The target is a DUF433 domain-containing protein from Acidobacteriota, or possibly one domain of it: MTSEYIEERNGGYYIAGTRISLDSVVYSFERGNSPEAIRQSFPLLKLSQIYGAIAFYLDHQTEIRQYLENEDRRIQESTVPLSEANPELWARLQRAREGLSKPRQ

The starting binder is a nanobody: QVQLQESGGGLVQAGGSLRLSCAVSGIPIYLHLMYWYRQAPGKQRELVAIIDRFDKTKYADSAKGRFTISRDNTKNTVYLQMDNLKPEDTAVYYCNARSRDGNYWGQGTQVTVSS

In silico complex, binder last:
Amino acid sequence: MTSEYIEERNGGYYIAGTRISLDSVVYSFERGNSPEAIRQSFPLLKLSQIYGAIAFYLDHQTEIRQYLENEDRRIQESTVPLSEANPELWARLQRAREGLSKPRQ
Amino acid sequence: QVQLQESGGGLVQAGGSLRLSCAVSGIPIYLHLMYWYRQAPGKQRELVAIIDRFDKTKYADSAKGRFTISRDNTKNTVYLQMDNLKPEDTAVYYCNARSRDGNYWGQGTQVTVSS
Repeated sequence: MTSEYIEERNGGYYIAGTRISLDSVVYSFERGNSPEAIRQSFPLLKLSQIYGAIAFYLDHQTEIRQYLENEDRRIQESTVPLSEANPELWARLQRAREGLSKPRQ
Repeated sequence: QVQLQESGGGLVQAGGSLRLSCAVSGIPIYLHLMYWYRQAPGKQRELVAIIDRFDKTKYADSAKGRFTISRDNTKNTVYLQMDNLKPEDTAVYYCNARSRDGNYWGQGTQVTVSS
């Protein structure tokens, strides 16, 4: 879902025509910051872009919250390699890979 | 310039408590997932705790029920409260901040738990 103010790129939502994520505006807004305060943190954005992003969020709040939670989950899953998260499973997988790669005589 | 600075480590008796702090400058922690890792000598670095951008927490099995991650967005600081410490908790503890666009580490603080 997009709007005049929001575009989707590579599975993420961004302020249209910028590299600023919808995440940045939404999390600042949820901390109680006004659009004017948000603009002080993101001076490349116009107030209209910030208000547009907030309006989009409020109109799609359940879906955008789920998207943000999914992004957090993805970041979590990518930051702990299997060798650290589950050393026993990692060792089993390495042995299986070695067996598949073993040359035949 | 992004800096994460851990503090609050030290020597403590088994059964004791410590509170680690990670003071962050150059990035706002409310936009990042915040992590605590630890590394004991001769071992791989392991995850201890996570707090996500919605303040949901996750803990390694070894930390559940004893450690608590929290943050104060107004001070831009993350904490790890460690209770009922055991000698096997002895390690260097590292703070880590991650988002889709960045991954930043602190230098670590030593925690030593004596018998």

The site was largely helical, with one stretch of the target running from Asp23 to Arg31 and another from Arg65 to Thr79, flanked by strand and loop residues such as Tyr14. Residues are numbered sequentially along each chain, without an antibody numbering scheme. All structures and binding outcomes here came from a prediction model, and none was measured.

At the start, the binder's CDR1 lay across both stretches. In CDR2, its Arg53 formed salt bridges with the target's Asp23 and Asp72, and in CDR3, its Arg100 paired with the target's Asp23 and Glu71.

The first candidate was Tyr35→Phe, by the model's reckoning a stronger binder than the starting design. This CDR1 tyrosine had hydrogen-bonded to the target's Thr79. Phenylalanine gave up that bond but rested against both Thr79 and Gln76, suggesting that the ring mattered more than the hydroxyl. This became the running best.

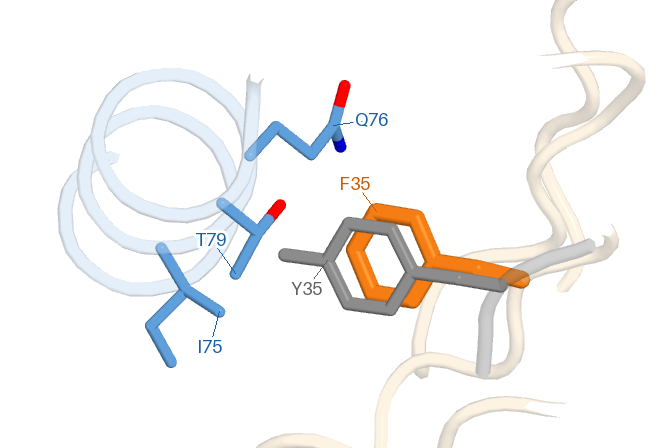
Tyr35→Phe near the target's Ile75, Gln76 and Thr79, with the old side chain in gray, the new one in orange and target residues in blue. These views use one predicted model apiece and draw its polar contacts as dashes; the description keeps to bonds found in a majority of the models.

One would expect His32→Leu/Phe35→Tyr/Arg100→His to bind far more weakly than the running best. The model could not place it reliably. His32 had no consistent contact, but Arg100 had bonded to the target's Tyr14 and Glu71, which a shorter, mostly neutral histidine might struggle to do. Blame could not be assigned to any one change.

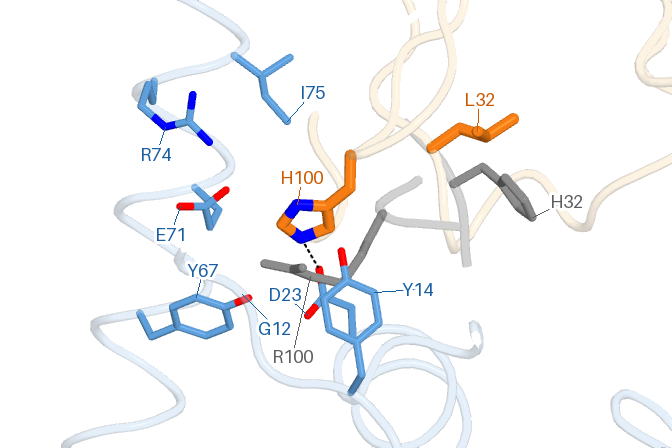
Arg100→His and His32→Leu, with target residues including Tyr14, Asp23, Glu71 and Arg74.

Gly102→Ser was predicted to bind about as well as the running best. Neither residue at this CDR3 position made lasting contact with the target, and the change was not kept.

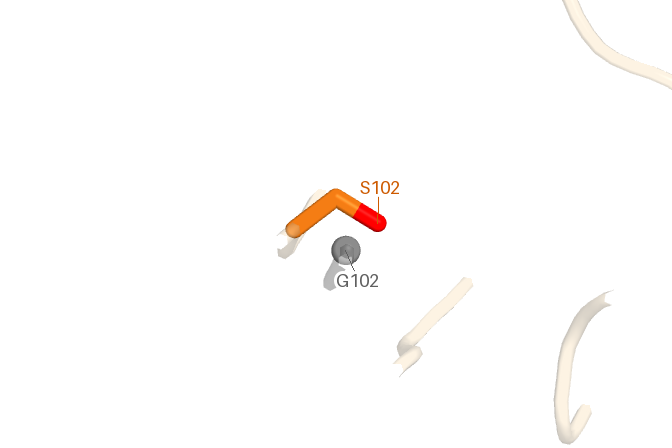
Gly102→Ser, with no target residue near enough to show.

Arg53→Leu was, in the model's estimate, a far weaker binder. No dependable binding arrangement emerged. Arginine had lain against the target's Tyr27 while bridging Asp23 and Asp72. Leucine offers hydrocarbon but no charge, so this acidic patch appeared to need a positive partner.

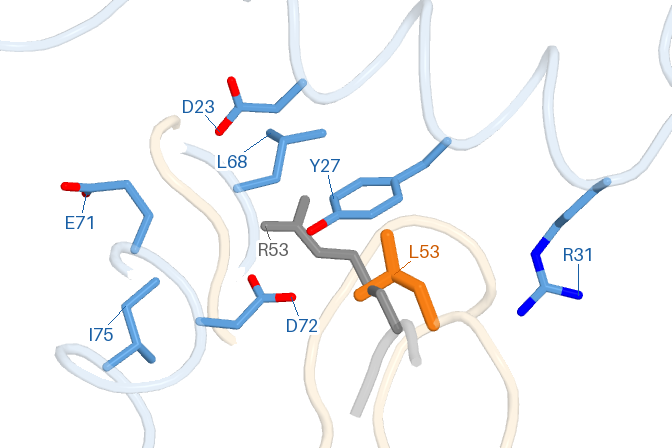
Arg53→Leu, with target residues including Asp23, Tyr27 and Asp72.

Tyr30→Gln/Leu33→Asn/Asp52→Asn would be expected to bind much more weakly. In CDR1, Gln30 kept the target's Arg31 but lost Tyr27 and Ser28, while the binder's Asn33 traded nonpolar contact with the target's Asp72 and Gln76 for hydrogen bonds. In CDR2, Asn52 only grazed those two residues. The new bonds may not have repaid the lost packing, though the changes were not separated.

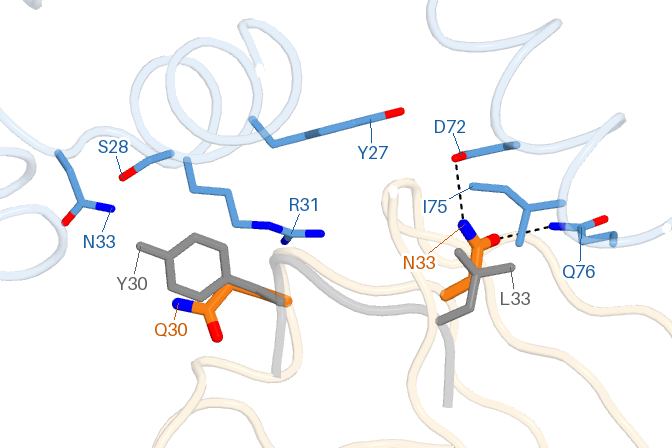
Leu33→Asn and Tyr30→Gln, with target residues including Tyr27, Arg31, Asp72 and Gln76.

Asp52→Ile was predicted to bind worse. Aspartate had sat against the target's Asp72, an apparent charge repulsion. Isoleucine removed that pairing and touched the target's Gln76, but the binder moved and its Arg53 lost a backbone hydrogen bond with Asp72. Asp52 may have helped position the loop despite its charge.

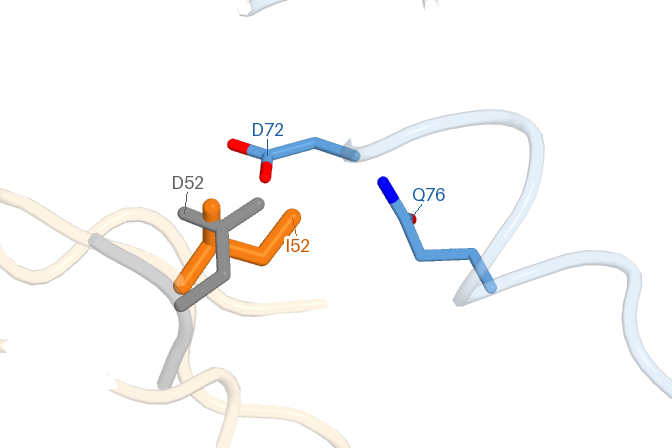
Asp52→Ile beside the target's Asp72 and Gln76.

The model reckoned Arg100→Ala a far weaker binder. The hydrogen bond to the target's Tyr14 and the salt bridge to Glu71 vanished, leaving alanine brushing Ile75 in a displaced complex. Those bonds seemingly outweighed any repulsion between arginine and the target's nearby Arg74.

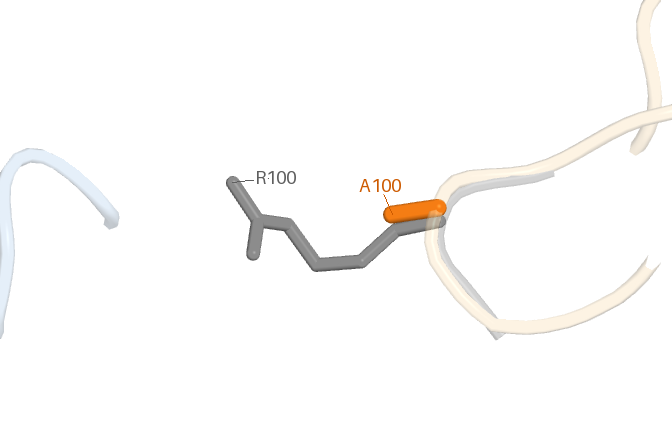
Arg100→Ala, with the old binder overlaid on the new pose and no target residue near enough to show.

One would expect His32→Tyr to bind more tightly. Neither CDR1 side chain touched the target consistently. Elsewhere, the binder's Asp101 gained a hydrogen bond to the backbone of the target's Ser21, while the binder's Tyr30 lost one to Ser28, so any benefit was presumably indirect. This became the running best, carrying Phe35 and Tyr32.

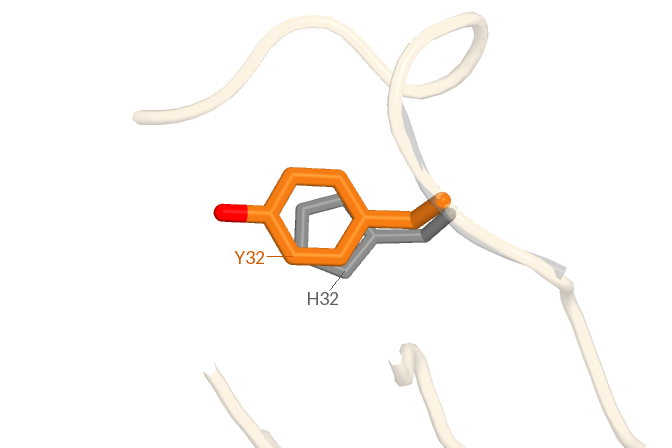
His32→Tyr, with no target residue near enough to show.

Asp101→Asn was computed to bind worse. The CDR3 aspartate had hydrogen-bonded to the target's Ser21 and Ser24, which asparagine scarcely reached. The two side chains are similar in size, so the likely difference was that a carboxylate accepts hydrogen bonds more strongly than an amide.

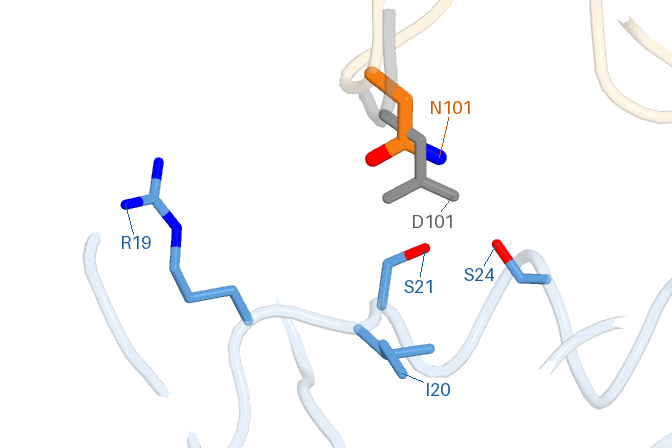
Asp101→Asn near the target's Arg19, Ile20, Ser21 and Ser24.

By the model's reckoning, Phe54→Leu was about as good a binder as the running best. The CDR2 ring had touched the target's Tyr27, Leu68, Glu69 and Asp72, whereas leucine only skimmed Tyr27. New framework contacts, including the binder's Tyr37 against the target's Val80, may have compensated. The change was not kept.

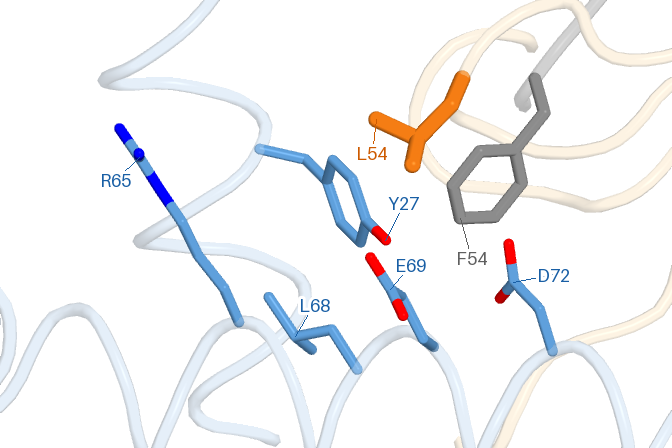
Phe54→Leu, with target residues including Tyr27, Leu68, Glu69 and Asp72.

Phe35→Leu would be expected to bind far more weakly. Leucine still touched the target's Thr79, so the contacts explained little. Since tyrosine and phenylalanine had both served here, a flat ring may have supported the binder's surface in a way that a branched chain could not.

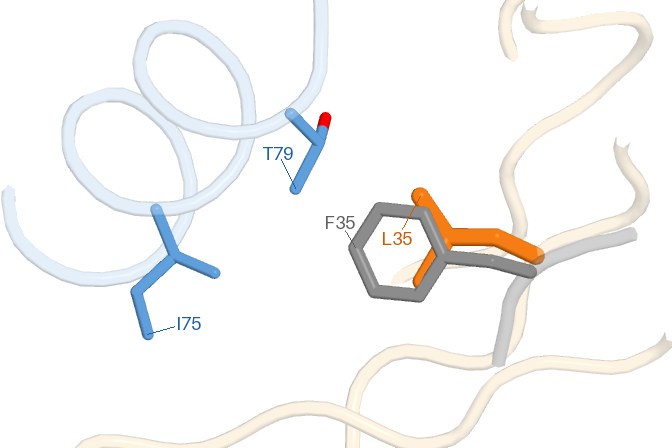
Phe35→Leu beside the target's Ile75 and Thr79.

Tyr30→Trp/Ile50→Val/Phe54→Leu was predicted to bind worse. Trp30 stayed against the target's Arg31 but lost tyrosine's hydrogen bond to Asn33. Val50, in CDR2, still met the target's Gln76, and Leu54 made only glancing contacts. Because Leu54 alone had been neutral, suspicion fell on the other changes or the combination.

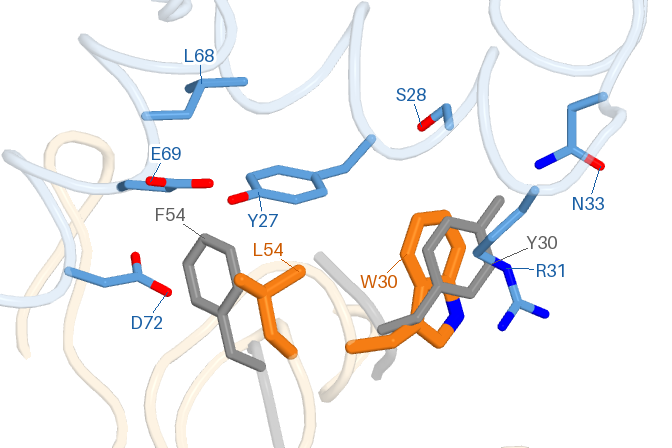
Phe54→Leu and Tyr30→Trp, with target residues including Tyr27, Arg31, Asn33, Glu69 and Asp72.

The model put Ile50→Leu level with the running best as a binder. Both isomers rested against the target's Gln76, which suggested that branching mattered little here. Isoleucine stayed.

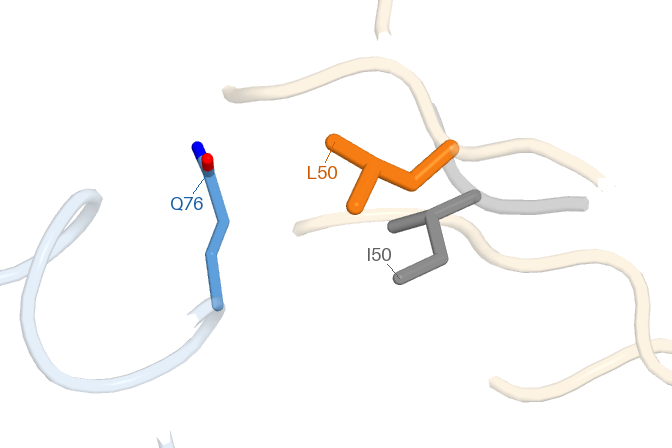
Ile50→Leu beside the target's Gln76.

One would expect Thr57→Leu/Ser99→Thr/Gly102→Ser to bind more tightly. Leu57 in CDR2 and Ser102 made no regular contact, and Thr99 in CDR3 merely brushed the target's Ile75, as serine had. The binder's Asp101, however, moved from the target's Ser21 and Ser24 to Tyr14, hinting at a rearranged CDR3. Ser102 had earlier been neutral alone, and no single change could be credited. All three entered the running best.

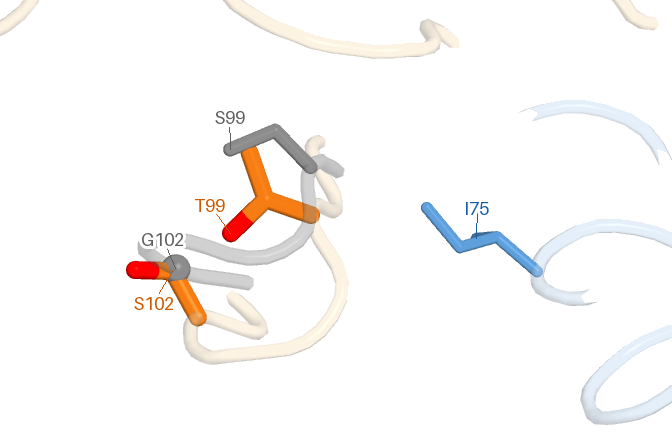
Ser99→Thr and Gly102→Ser, with the target's Ile75.

Tyr30→Phe/Phe54→Tyr/Arg98→Ser was computed to bind far worse. Phe30 exchanged the target's Tyr27 for Ser28, and Tyr54 left Leu68, Glu69 and Asp72 while hydrogen-bonding to Glu30. In CDR3, Ser98 lost arginine's contact with the target's Thr79. The binder's Arg53 also lost some of its hold on Asp72, so the cost may have been shared across the interface.

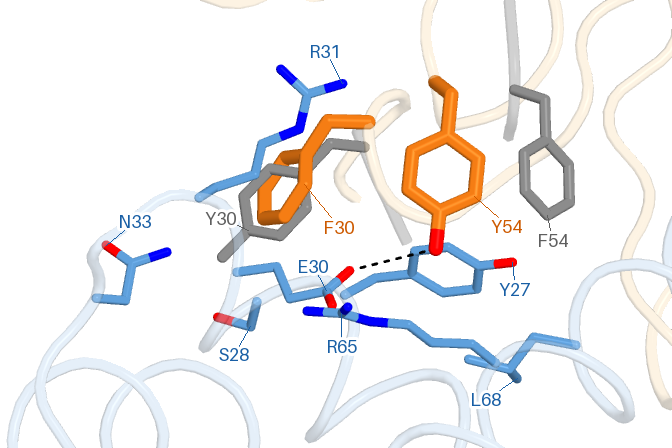
Phe54→Tyr and Tyr30→Phe, with target residues including Tyr27, Ser28, Glu30, Arg31 and Leu68.

By the model's reckoning, Leu31→Arg/Tyr59→Lys/Asp101→Val was a much weaker binder. Its position on the target could not be resolved. Leu31 in CDR1 had rested on the target's Ser24, Asp101 had bonded to Tyr14, and Tyr59 in CDR2 had no stable contact. Valine's inability to form a side-chain hydrogen bond was one plausible cause, and a bulky new charge at position 31 another.

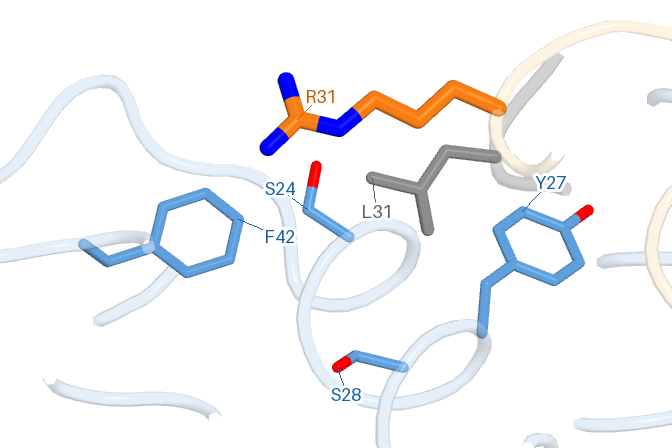
Leu31→Arg near the target's Ser24, Tyr27, Ser28 and Phe42.

Phe54→Val would be expected to bind about as tightly as the running best. Valine kept only a faint touch on the target's Tyr27, and the binder settled differently. As with leucine, the ring's many contacts appeared dispensable. The change was not adopted.

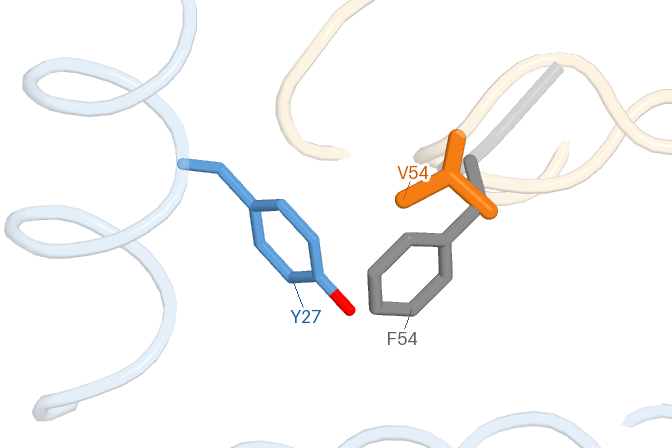
Phe54→Val near the target's Tyr27, with the old binder overlaid on the new pose.

Tyr30→Ser was predicted to bind far worse. Tyrosine had spanned the target's Tyr27 and Arg31. Serine kept Arg31, adding a backbone hydrogen bond, but lost Tyr27 as the binder slid to a new position. A hydroxyl without the ring seemed insufficient.

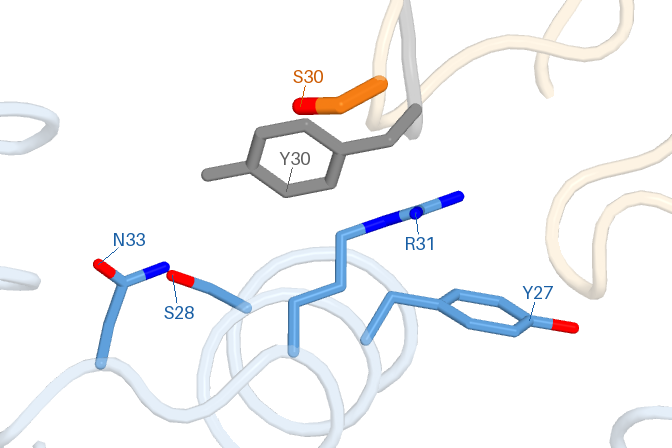
Tyr30→Ser near the target's Tyr27, Ser28, Arg31 and Asn33.

The model reckoned Tyr30→Gly a far weaker binder. Only a backbone hydrogen bond with the target's Arg31 remained at this position. The binder moved much as it had with serine, its Leu31 meeting the target's Ser28 and Phe42, which suggested that tyrosine had held CDR1 in register.

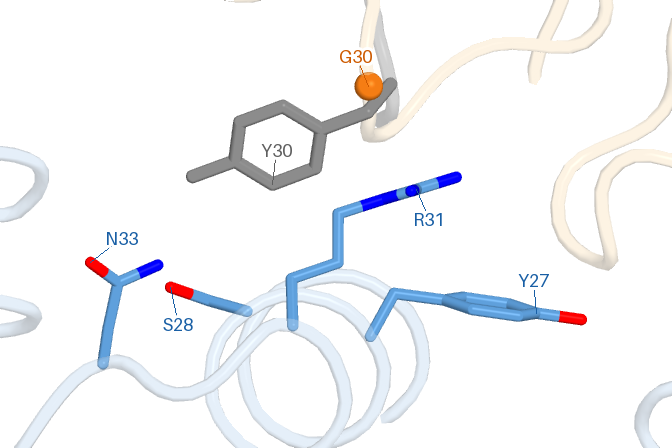
Tyr30→Gly near the target's Tyr27, Ser28, Arg31 and Asn33.

The best design overall carried His32→Tyr/Tyr35→Phe/Thr57→Leu/Ser99→Thr/Gly102→Ser, and was predicted to bind far better than the start, with a confidently modelled interface: QVQLQESGGGLVQAGGSLRLSCAVSGIPIYLYLMFWYRQAPGKQRELVAIIDRFDKLKYADSAKGRFTISRDNTKNTVYLQMDNLKPEDTAVYYCNARTRDSNYWGQGTQVTVSS

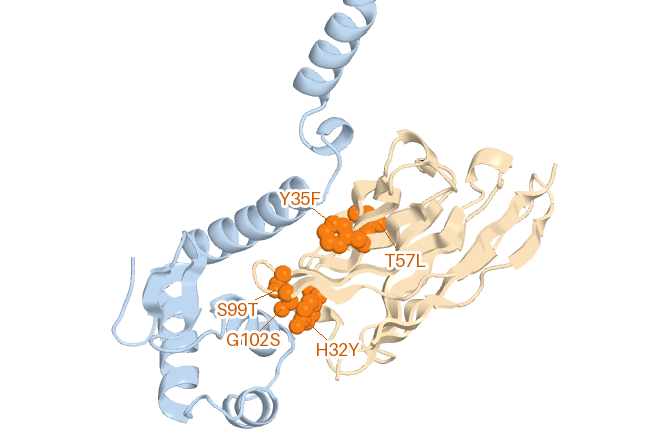
The final complex, with the target in pale blue, the binder in pale orange and side chains that differ from the start as orange spheres.

The predictions favored a binder with two long, positive side chains: Arg53 for the target's Asp23 and Asp72, and Arg100 for its Glu71 and Tyr14. They also favored Tyr30 against the target's Tyr27 and Arg31, and a carboxylate at binder position 101 within reach of hydrogen-bond donors. Binder position 35 did best with phenylalanine, although it made no consistent contact in the final model. The binder's Leu31, Leu33 and Arg98 added packing, and its Lys58 bonded to the target's Gln76, but none was tested alone.

There was modelled room for leucine at binder position 50 and for leucine or valine at 54, while the gains came from modest changes around the main contacts. The predictions argued against replacing either anchoring arginine with a shorter, uncharged residue, shrinking Tyr30, putting leucine at 35, neutralizing Asp101, or making Asp52 hydrophobic merely because it faced a like charge.